Scientist: The target is a DUF1795 domain-containing protein from Microvirga: MSRFLRLLSSWSFCLSLFLIPAYIPQAAAEVARSPIPAQVVQIDGYPFPAKLAGLVRGLKTDYGTPGLGFSVRYETPGEGWVDIFIYDLGYDLTSSNARQNSIEQRDSALDDIKTAVSAGSYQEAKLITKADANPYAKAHLMITQRGTTRDSFIFITVAKKHFVKIRYTTSARNAEKLAEKFASEYARLLK

The starting nanobody, numbered sequentially along its chain, is: EVQLLESGGGEVQPGGSLRLSCAASGFTLSNSVMSWYRQAPGKQREWVSEIFRSGKTFYAESVKGRFTISRDNAKNTLYLQMSSLRAEDTAVYYCAKINPDGPRSYSPHWGQGTLVTVKP

A model of the two together, with the target as the first chain:
């Protein structure tokens, strides 16, 4: 009787402890980073293969508020990283407004980079080129952070009622060719 | 230089109202994602409301129906109209410019904050 009750008591406590998840407060949603299961190759209908243009898929980041969406990181050890963002900022995006909204979002991203310089988060940012191309509105910058200068590329389009933004950051010598290859391969997947 | 200056905080009785203001300089407020956050004593900063470039607004469930975010583009100023205030609304309220393309992606640029105290 007592040995059986102690076993049940012990199992009950262990089970309760394992069933009580770490509770996130009822406050507003927070930025959350999580691994993507290996078998998952789409998120919300957007492609995210395990490898893309020779880069390996990393974490998904959820930005925790409506309209800010999520991003997925791709990276090559020792050379740089790429973030693909899916978001809408509360816009009603359509095929007829997609190109103009992409151009405006590219320009907004450039203004955000200027803000980061003003706030001291970047030491310097120099715009190299800007192009209103298809399927992407594009920009190429050199950005200095903590004494290191890297190429940074922005590619923005609209797919399935969301902005698709690629931020490609690298110190590789053939930076533009690598970034264009990545963006081109992703554009084919979005079709 | 980006600057955000909050004002309009103070003490209020339960059920009362306050309007917070955030004067922005160094950028065009209507071209940015603007948000209000709050931090109660001993708690993490939490999101309250946001307004996007399109003018679309969103609210945390805890404030929906009681708080209204708005902006005046001519004055480059963000507002938070708070009504039906409760003790749990006591916090320092922060205006934030969301910077999606900064070094850490979506890194807010914060104001100094304004204290709202709802007395029991």
């Amino acid at each position: 009787m007592s040995r059986f009750l102690r076993l049940l008591s012990s199992w009950s406590f262990c089970l309760s402890l394992f069933l009580i998840p770490a509770y996130i407060p009822q406050a507003a949603a927070e930025v959350a980073r999580s691994p993507i299961p290996a078998q998952v190759v789409q998120i919300d209908g957007y492609p995210f293969p395990a490898k893309l243009a020779g880069l390996v898929r990393g974490l998904k980041t959820d930005y925790g508020t409506p309209g800010l969406g999520f991003s997925v990181r791709y990276e090559t050890p020792g050379e740089g990283w790429v973030d693909i963002f899916i978001y809408d900022l509360g816009y009603d995006l359509t095929s007829s407004n997609a190109r103009q909204n992409s151009i405006e979002q590219r320009d907004s991203a450039l203004d955000d980079i200027k803000t980061a310089v003003s706030a001291g988060s970047y030491q310097e940012a120099k715009l190299i080129t800007k192009a209103d191309a298809n399927p992407y509105a594009k920009a190429h910058l050199m950005i200095t952070q903590r004494g290191t200068t890297r190429d940074s590329f922005i590619f923005i389009t609209v797919a399935k009622k969301h902005f698709v933004k690629i931020r490609y950051t690298t110190s590789a010598r053939n930076a533009e060719k690598l970034a264009e290859k990545f963006a081109s391969e992703y554009a084919r997947l979005l079709k | 230089e980006v600057q955000l200056l909050e004002s309009g905080g103070g003490e209020v009785q339960p059920g009362g109202s306050l309007r917070l203001s955030c004067a922005a300089s160094g950028f065009t407020l209507s071209n940015s994602v603007m948000s209000w956050y709050r931090q109660a004593p001993g708690k993490q900063r939490e999101w309250v409301s946001e307004i996007f470039r399109s003018g679309k607004t969103f609210y945390a469930e805890s404030v929906k129906g009681r708080f209204t975010i708005s902006r005046d583009n001519a004055k480059n100023t963000l507002y938070l109209q708070m009504s039906s205030l409760r003790a749990e609304d006591t916090a320092v309220y922060y205006c934030a410019k969301i910077n999606p393309d900064g070094p850490r992606s979506y890194s807010p640029h914060w104001g100094q904050g304004t204290l709202v105290t709802v007395k029991p």

Colleague: Every structure and outcome here is a computational prediction, with no assay behind it.

Scientist: The first round is S105->P in the binder's CDR3, where serine rests against target F85. What happens?

Colleague: Predicted affinity increases, and the swap enters the parent sequence, our running best. Proline keeps the F85 contact and may help by stiffening the loop.

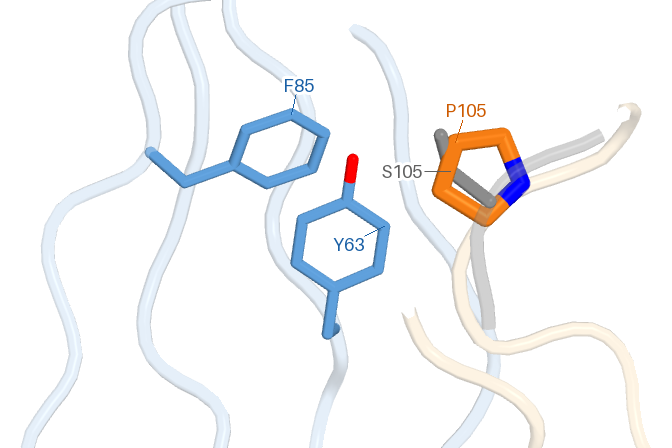
S105->P beside target Y63 and F85, with the old side chain gray, the new one orange and target residues blue. The close-ups each come from a single predicted structure, whose polar contacts are dashed; the text counts only contacts that most of the models share.

Scientist: And D101->Y? This CDR3 aspartate touches target A109 and the like-charged D112, and forms salt bridges with K165 and R167.

Colleague: That variant is predicted to bind worse. The pose shifts and tyrosine reaches target I113 and I154, but the extra packing apparently cannot replace the salt bridges.

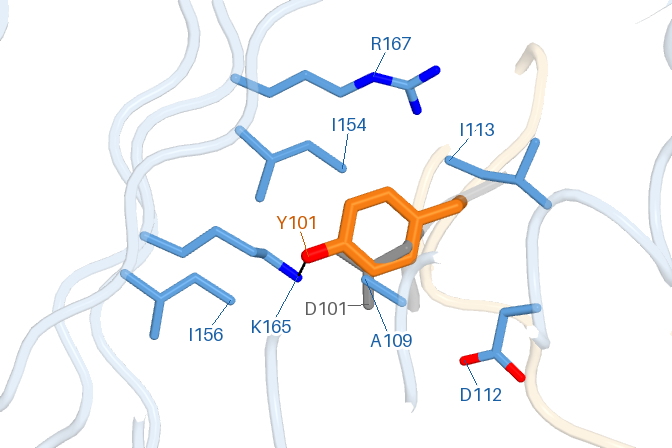
D101->Y near target I113, I154, K165 and R167, with the old binder overlaid on the new pose.

Scientist: Y106 in CDR3 lies against target Y63, L68 and F85. How does Y106->V fare?

Colleague: Predicted affinity decreases. Valine keeps only Y63, probably being too short to span that hydrophobic patch.

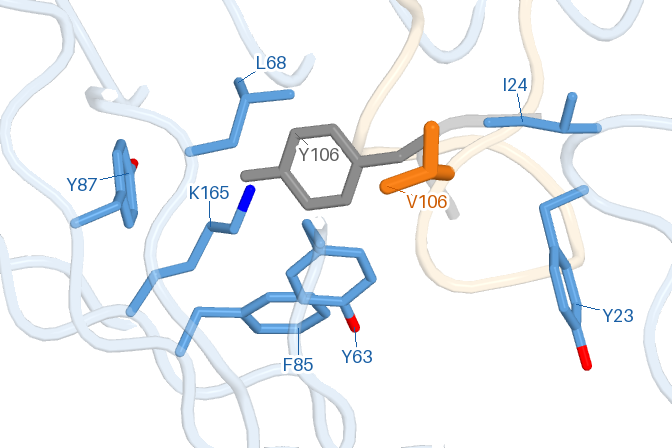
Y106->V with target Y63, L68 and F85.

Scientist: What about G102->L + Y106->F? The CDR3 glycine grazes target A116 and Y122, while the tyrosine has those same three partners.

Colleague: The pair is predicted to bind worse. In a shifted pose, leucine meets target A116, and phenylalanine meets V31 and Y63 but leaves L68 and F85. Neither swap can be blamed alone.

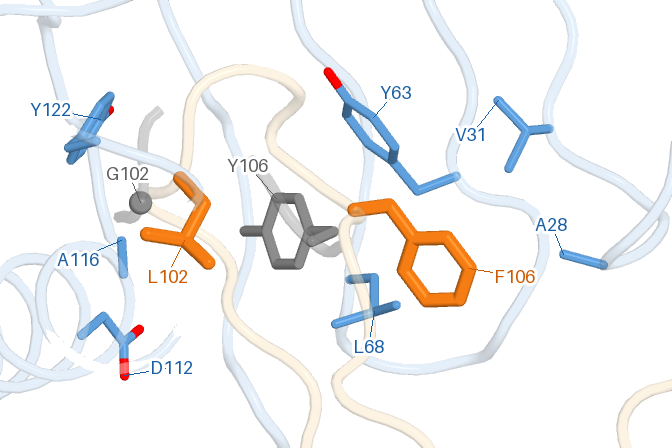
G102->L + Y106->F near target V31, Y63, L68 and A116, with the old binder overlaid on the new pose.

Scientist: And Y106->D, putting a charge where the ring meets target Y63, L68 and F85?

Colleague: Predicted affinity falls. Aspartate touches target V31 and pairs with R33, which seems poor compensation for leaving the hydrophobic patch.

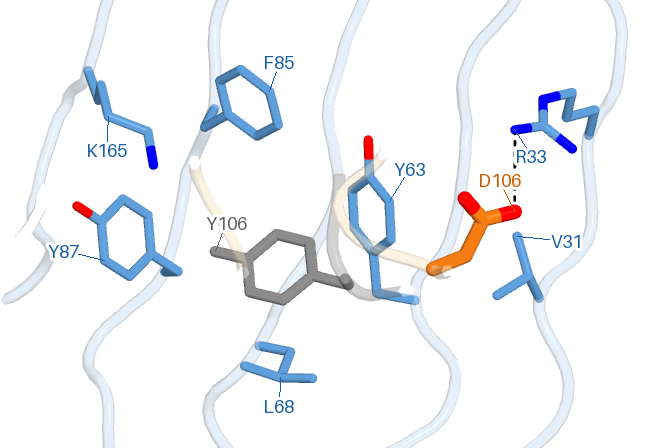
Y106->D with target V31, R33, Y63, L68 and F85.

Scientist: In CDR2, F58 contacts target P66 and G90. What does F58->Y do?

Colleague: The design is predicted to bind better and becomes the parent sequence. Tyrosine stays on P66, and binder P105 picks up target Y63. No hydrogen bond appears for the added hydroxyl, so the contacts leave the gain largely unexplained.

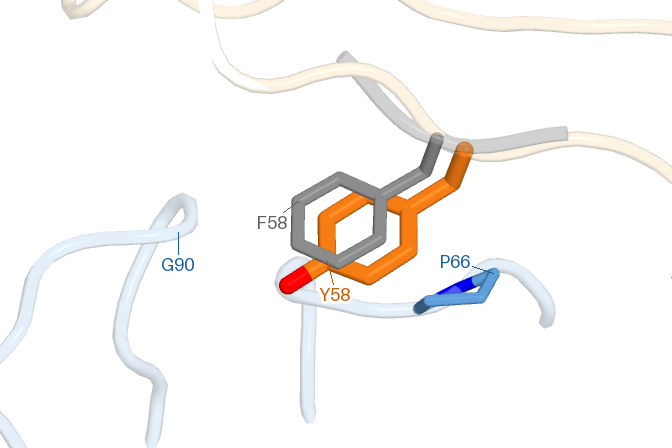
F58->Y beside target P66 and G90.

Scientist: R53, also in CDR2, forms a salt bridge with target E104. How about R53->N?

Colleague: Predicted affinity decreases. Asparagine settles against target Y91, and binder S54 hydrogen-bonds to the target's G90 backbone, but losing the charge pair may cost more.

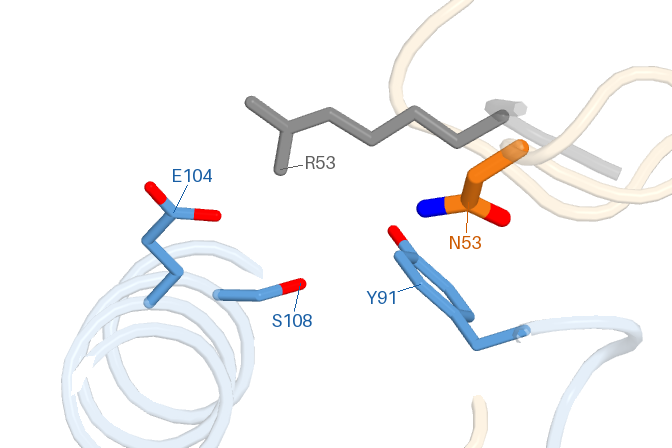
R53->N with target Y91, E104 and S108.

Scientist: Next is V33->I + P100->Q. V33 in CDR1 brushes target L89, and P100 in CDR3 brushes target D112 and K165.

Colleague: Predicted affinity increases, and both swaps join the parent sequence. Isoleucine only skims target L68 and L89. Glutamine hydrogen-bonds to target Y87 and Q105, with a backbone bond to D112. That network is the likelier cause, though this round cannot separate the swaps.

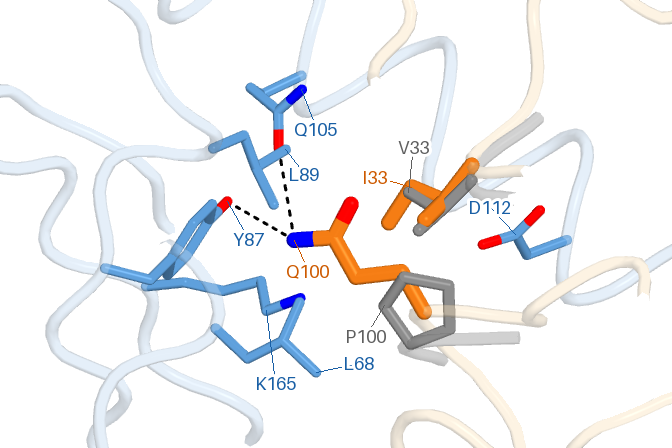
V33->I + P100->Q with target L68, Y87, L89, Q105 and D112.

Scientist: P103 in CDR3 sits against target S121 and Y122. What follows from P103->T?

Colleague: It is predicted to bind far worse. No reliable pose emerges, so there are no new contacts to interpret. Proline may be holding the loop in shape.

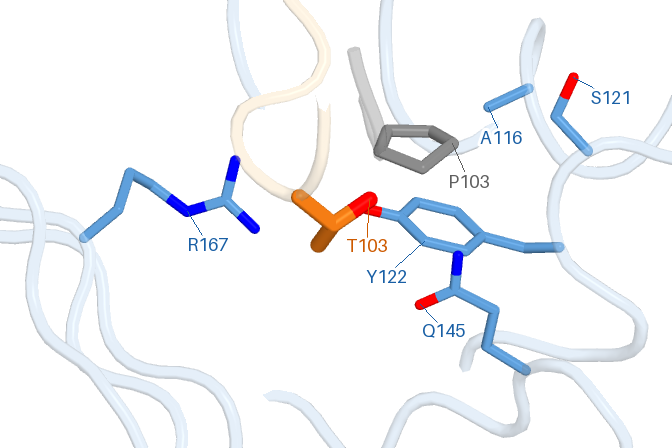
P103->T near target S121 and Y122, with the variant overlaid on the earlier design's pose.

Scientist: And Y58->L, where the CDR2 ring now covers target P66 and G90?

Colleague: Predicted affinity drops sharply. Leucine keeps only P66, binder F52 loses target G67 and L68, and binder E50 loses its hydrogen bond to target T65. A flat ring probably helps seat CDR2 on these loops.

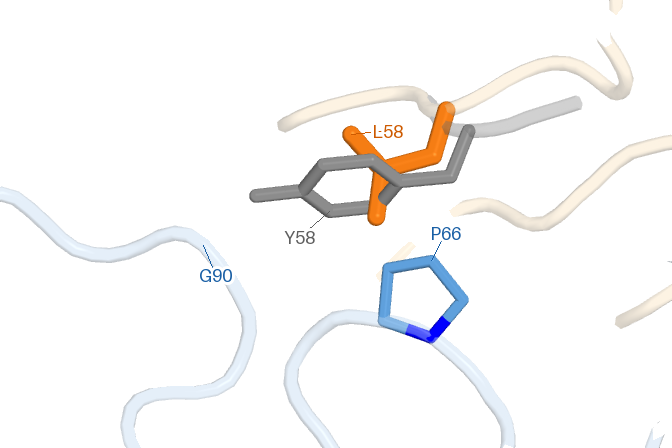
Y58->L beside target P66 and G90.

Scientist: Binder P105 now touches target Y63 and F85. What about P105->G?

Colleague: That one is predicted to bind worse. The pose moves, glycine hardly reaches F85, and binder Q100 loses its hydrogen bonds to target Y87 and Q105. Less packing and a looser loop could both contribute.

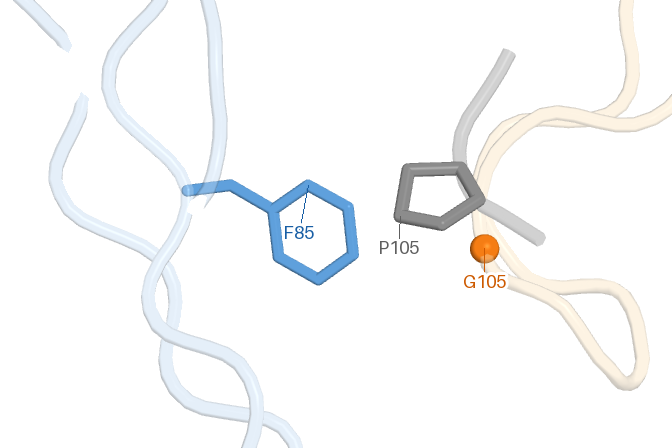
P105->G beside target F85, with the old binder overlaid on the new pose.

Scientist: How does D101->F do? The aspartate still lies against target A109 and D112 and pairs with K165 and R167.

Colleague: Predicted affinity decreases. Phenylalanine contacts target S108, A109, D112 and K165 but cannot form salt bridges. As with tyrosine, charge appears to matter more than bulk.

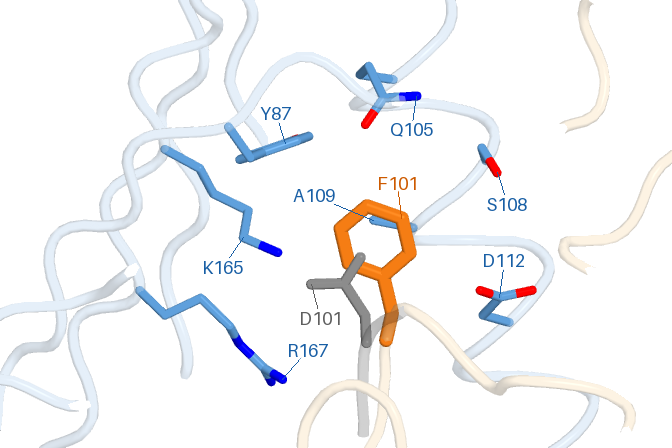
D101->F with target S108, A109, D112, K165 and R167.

Scientist: Binder Y106 currently touches target Y63 and L68 and hydrogen-bonds to the L68 backbone. And Y106->I?

Colleague: It is predicted to bind much worse. Isoleucine retains only Y63, and binder Q100 loses its bonds to target Y87 and Q105. Hydrophobicity alone seems insufficient without tyrosine's reach.

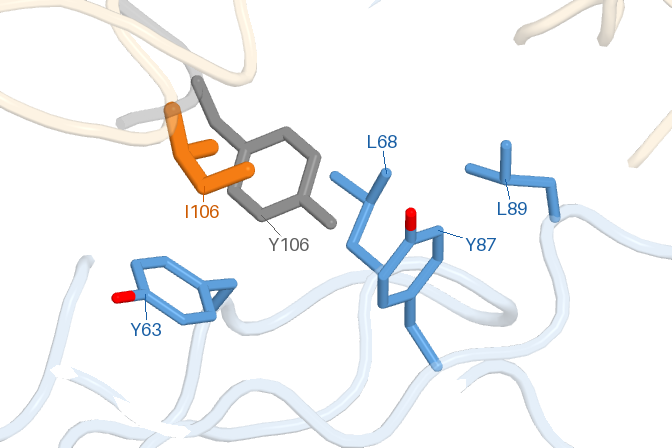
Y106->I with target Y63, L68 and Y87.

Scientist: N99 in CDR3 makes only glancing contact with target D112 and T115. What does N99->P do?

Colleague: Predicted affinity decreases steeply. Proline still grazes D112, but binder Q100 loses target Y87, and binder P105 loses target Y63. Proline's restricted backbone may distort the loop here.

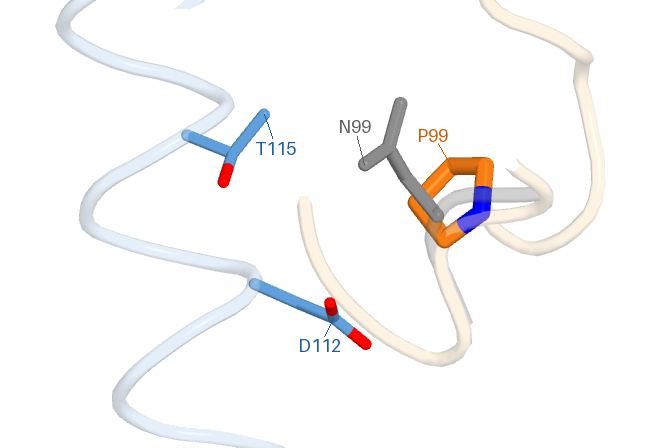
N99->P beside target D112 and T115.

Scientist: What about Y106->T, replacing the tyrosine that rests on target Y63 and L68 and bonds to the L68 backbone?

Colleague: The variant is predicted to bind far worse. Threonine touches only Y63, and binder E50 and Q100 lose hydrogen bonds. Its hydroxyl presumably sits on too short a side chain to stand in for tyrosine's.

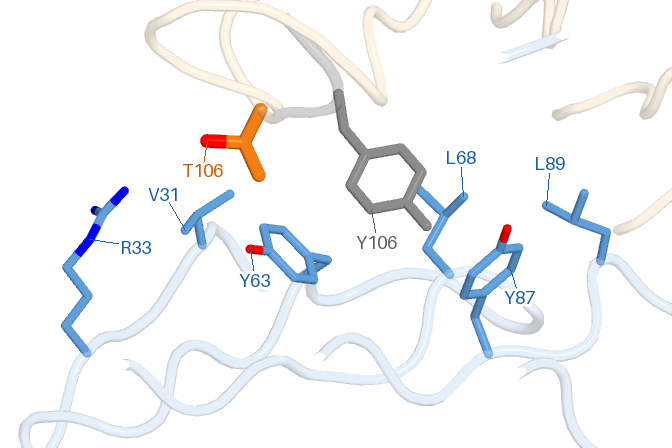
Y106->T with target Y63, L68 and Y87.

Scientist: F52 in CDR2 nestles against target G67, L68 and L89. How does F52->S fare?

Colleague: There is a large decrease in predicted affinity. In a shifted pose, serine touches L89 and hydrogen-bonds to its backbone but loses G67 and L68. New polar contacts apparently cannot replace the ring's packing.

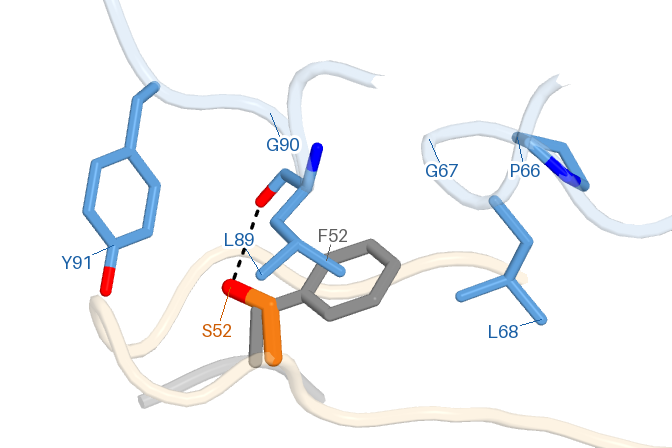
F52->S near target G67, L68 and L89, with the old binder overlaid on the new pose.

Scientist: Which design comes out best overall?

Colleague: The one carrying V33->I + F58->Y + P100->Q + S105->P. It has a confidently modelled interface and is predicted to bind far better than the start: EVQLLESGGGEVQPGGSLRLSCAASGFTLSNSIMSWYRQAPGKQREWVSEIFRSGKTYYAESVKGRFTISRDNAKNTLYLQMSSLRAEDTAVYYCAKINQDGPRPYSPHWGQGTLVTVKP

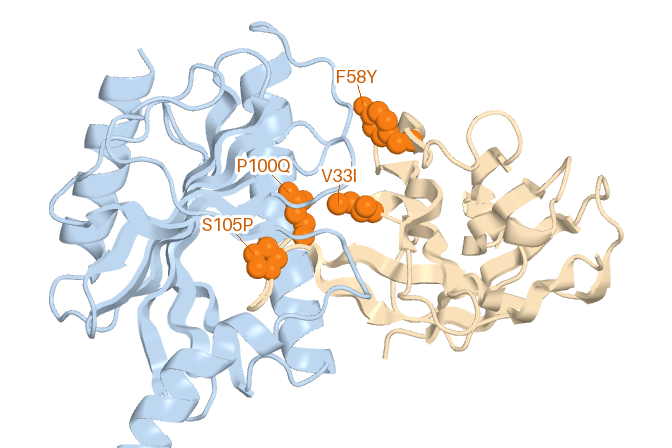
The final complex, with the target pale blue, the binder pale orange and side chains that differ from the start as orange spheres.

Scientist: So what does this target want from a binder?

Colleague: In CDR2, the predictions favor aromatic rings at 52 and 58, against the target loops around P66 and L89. They also prefer arginine to asparagine at binder position 53, although its salt bridge is absent from the final model.

In CDR3, they favor aspartate at 101 facing target K165 and R167, prolines at 103 and 105 against target Y122 and F85, and tyrosine at 106 reaching target Y63 and L68. Glutamine at 100, assessed only alongside isoleucine at 33, adds hydrogen bonds to target Y87 and Q105.

The predictions argue against shrinking the binder's rings at 52, 58 or 106, trading the charge at 101 for an aromatic, replacing the prolines at 103 and 105, or introducing one at 99.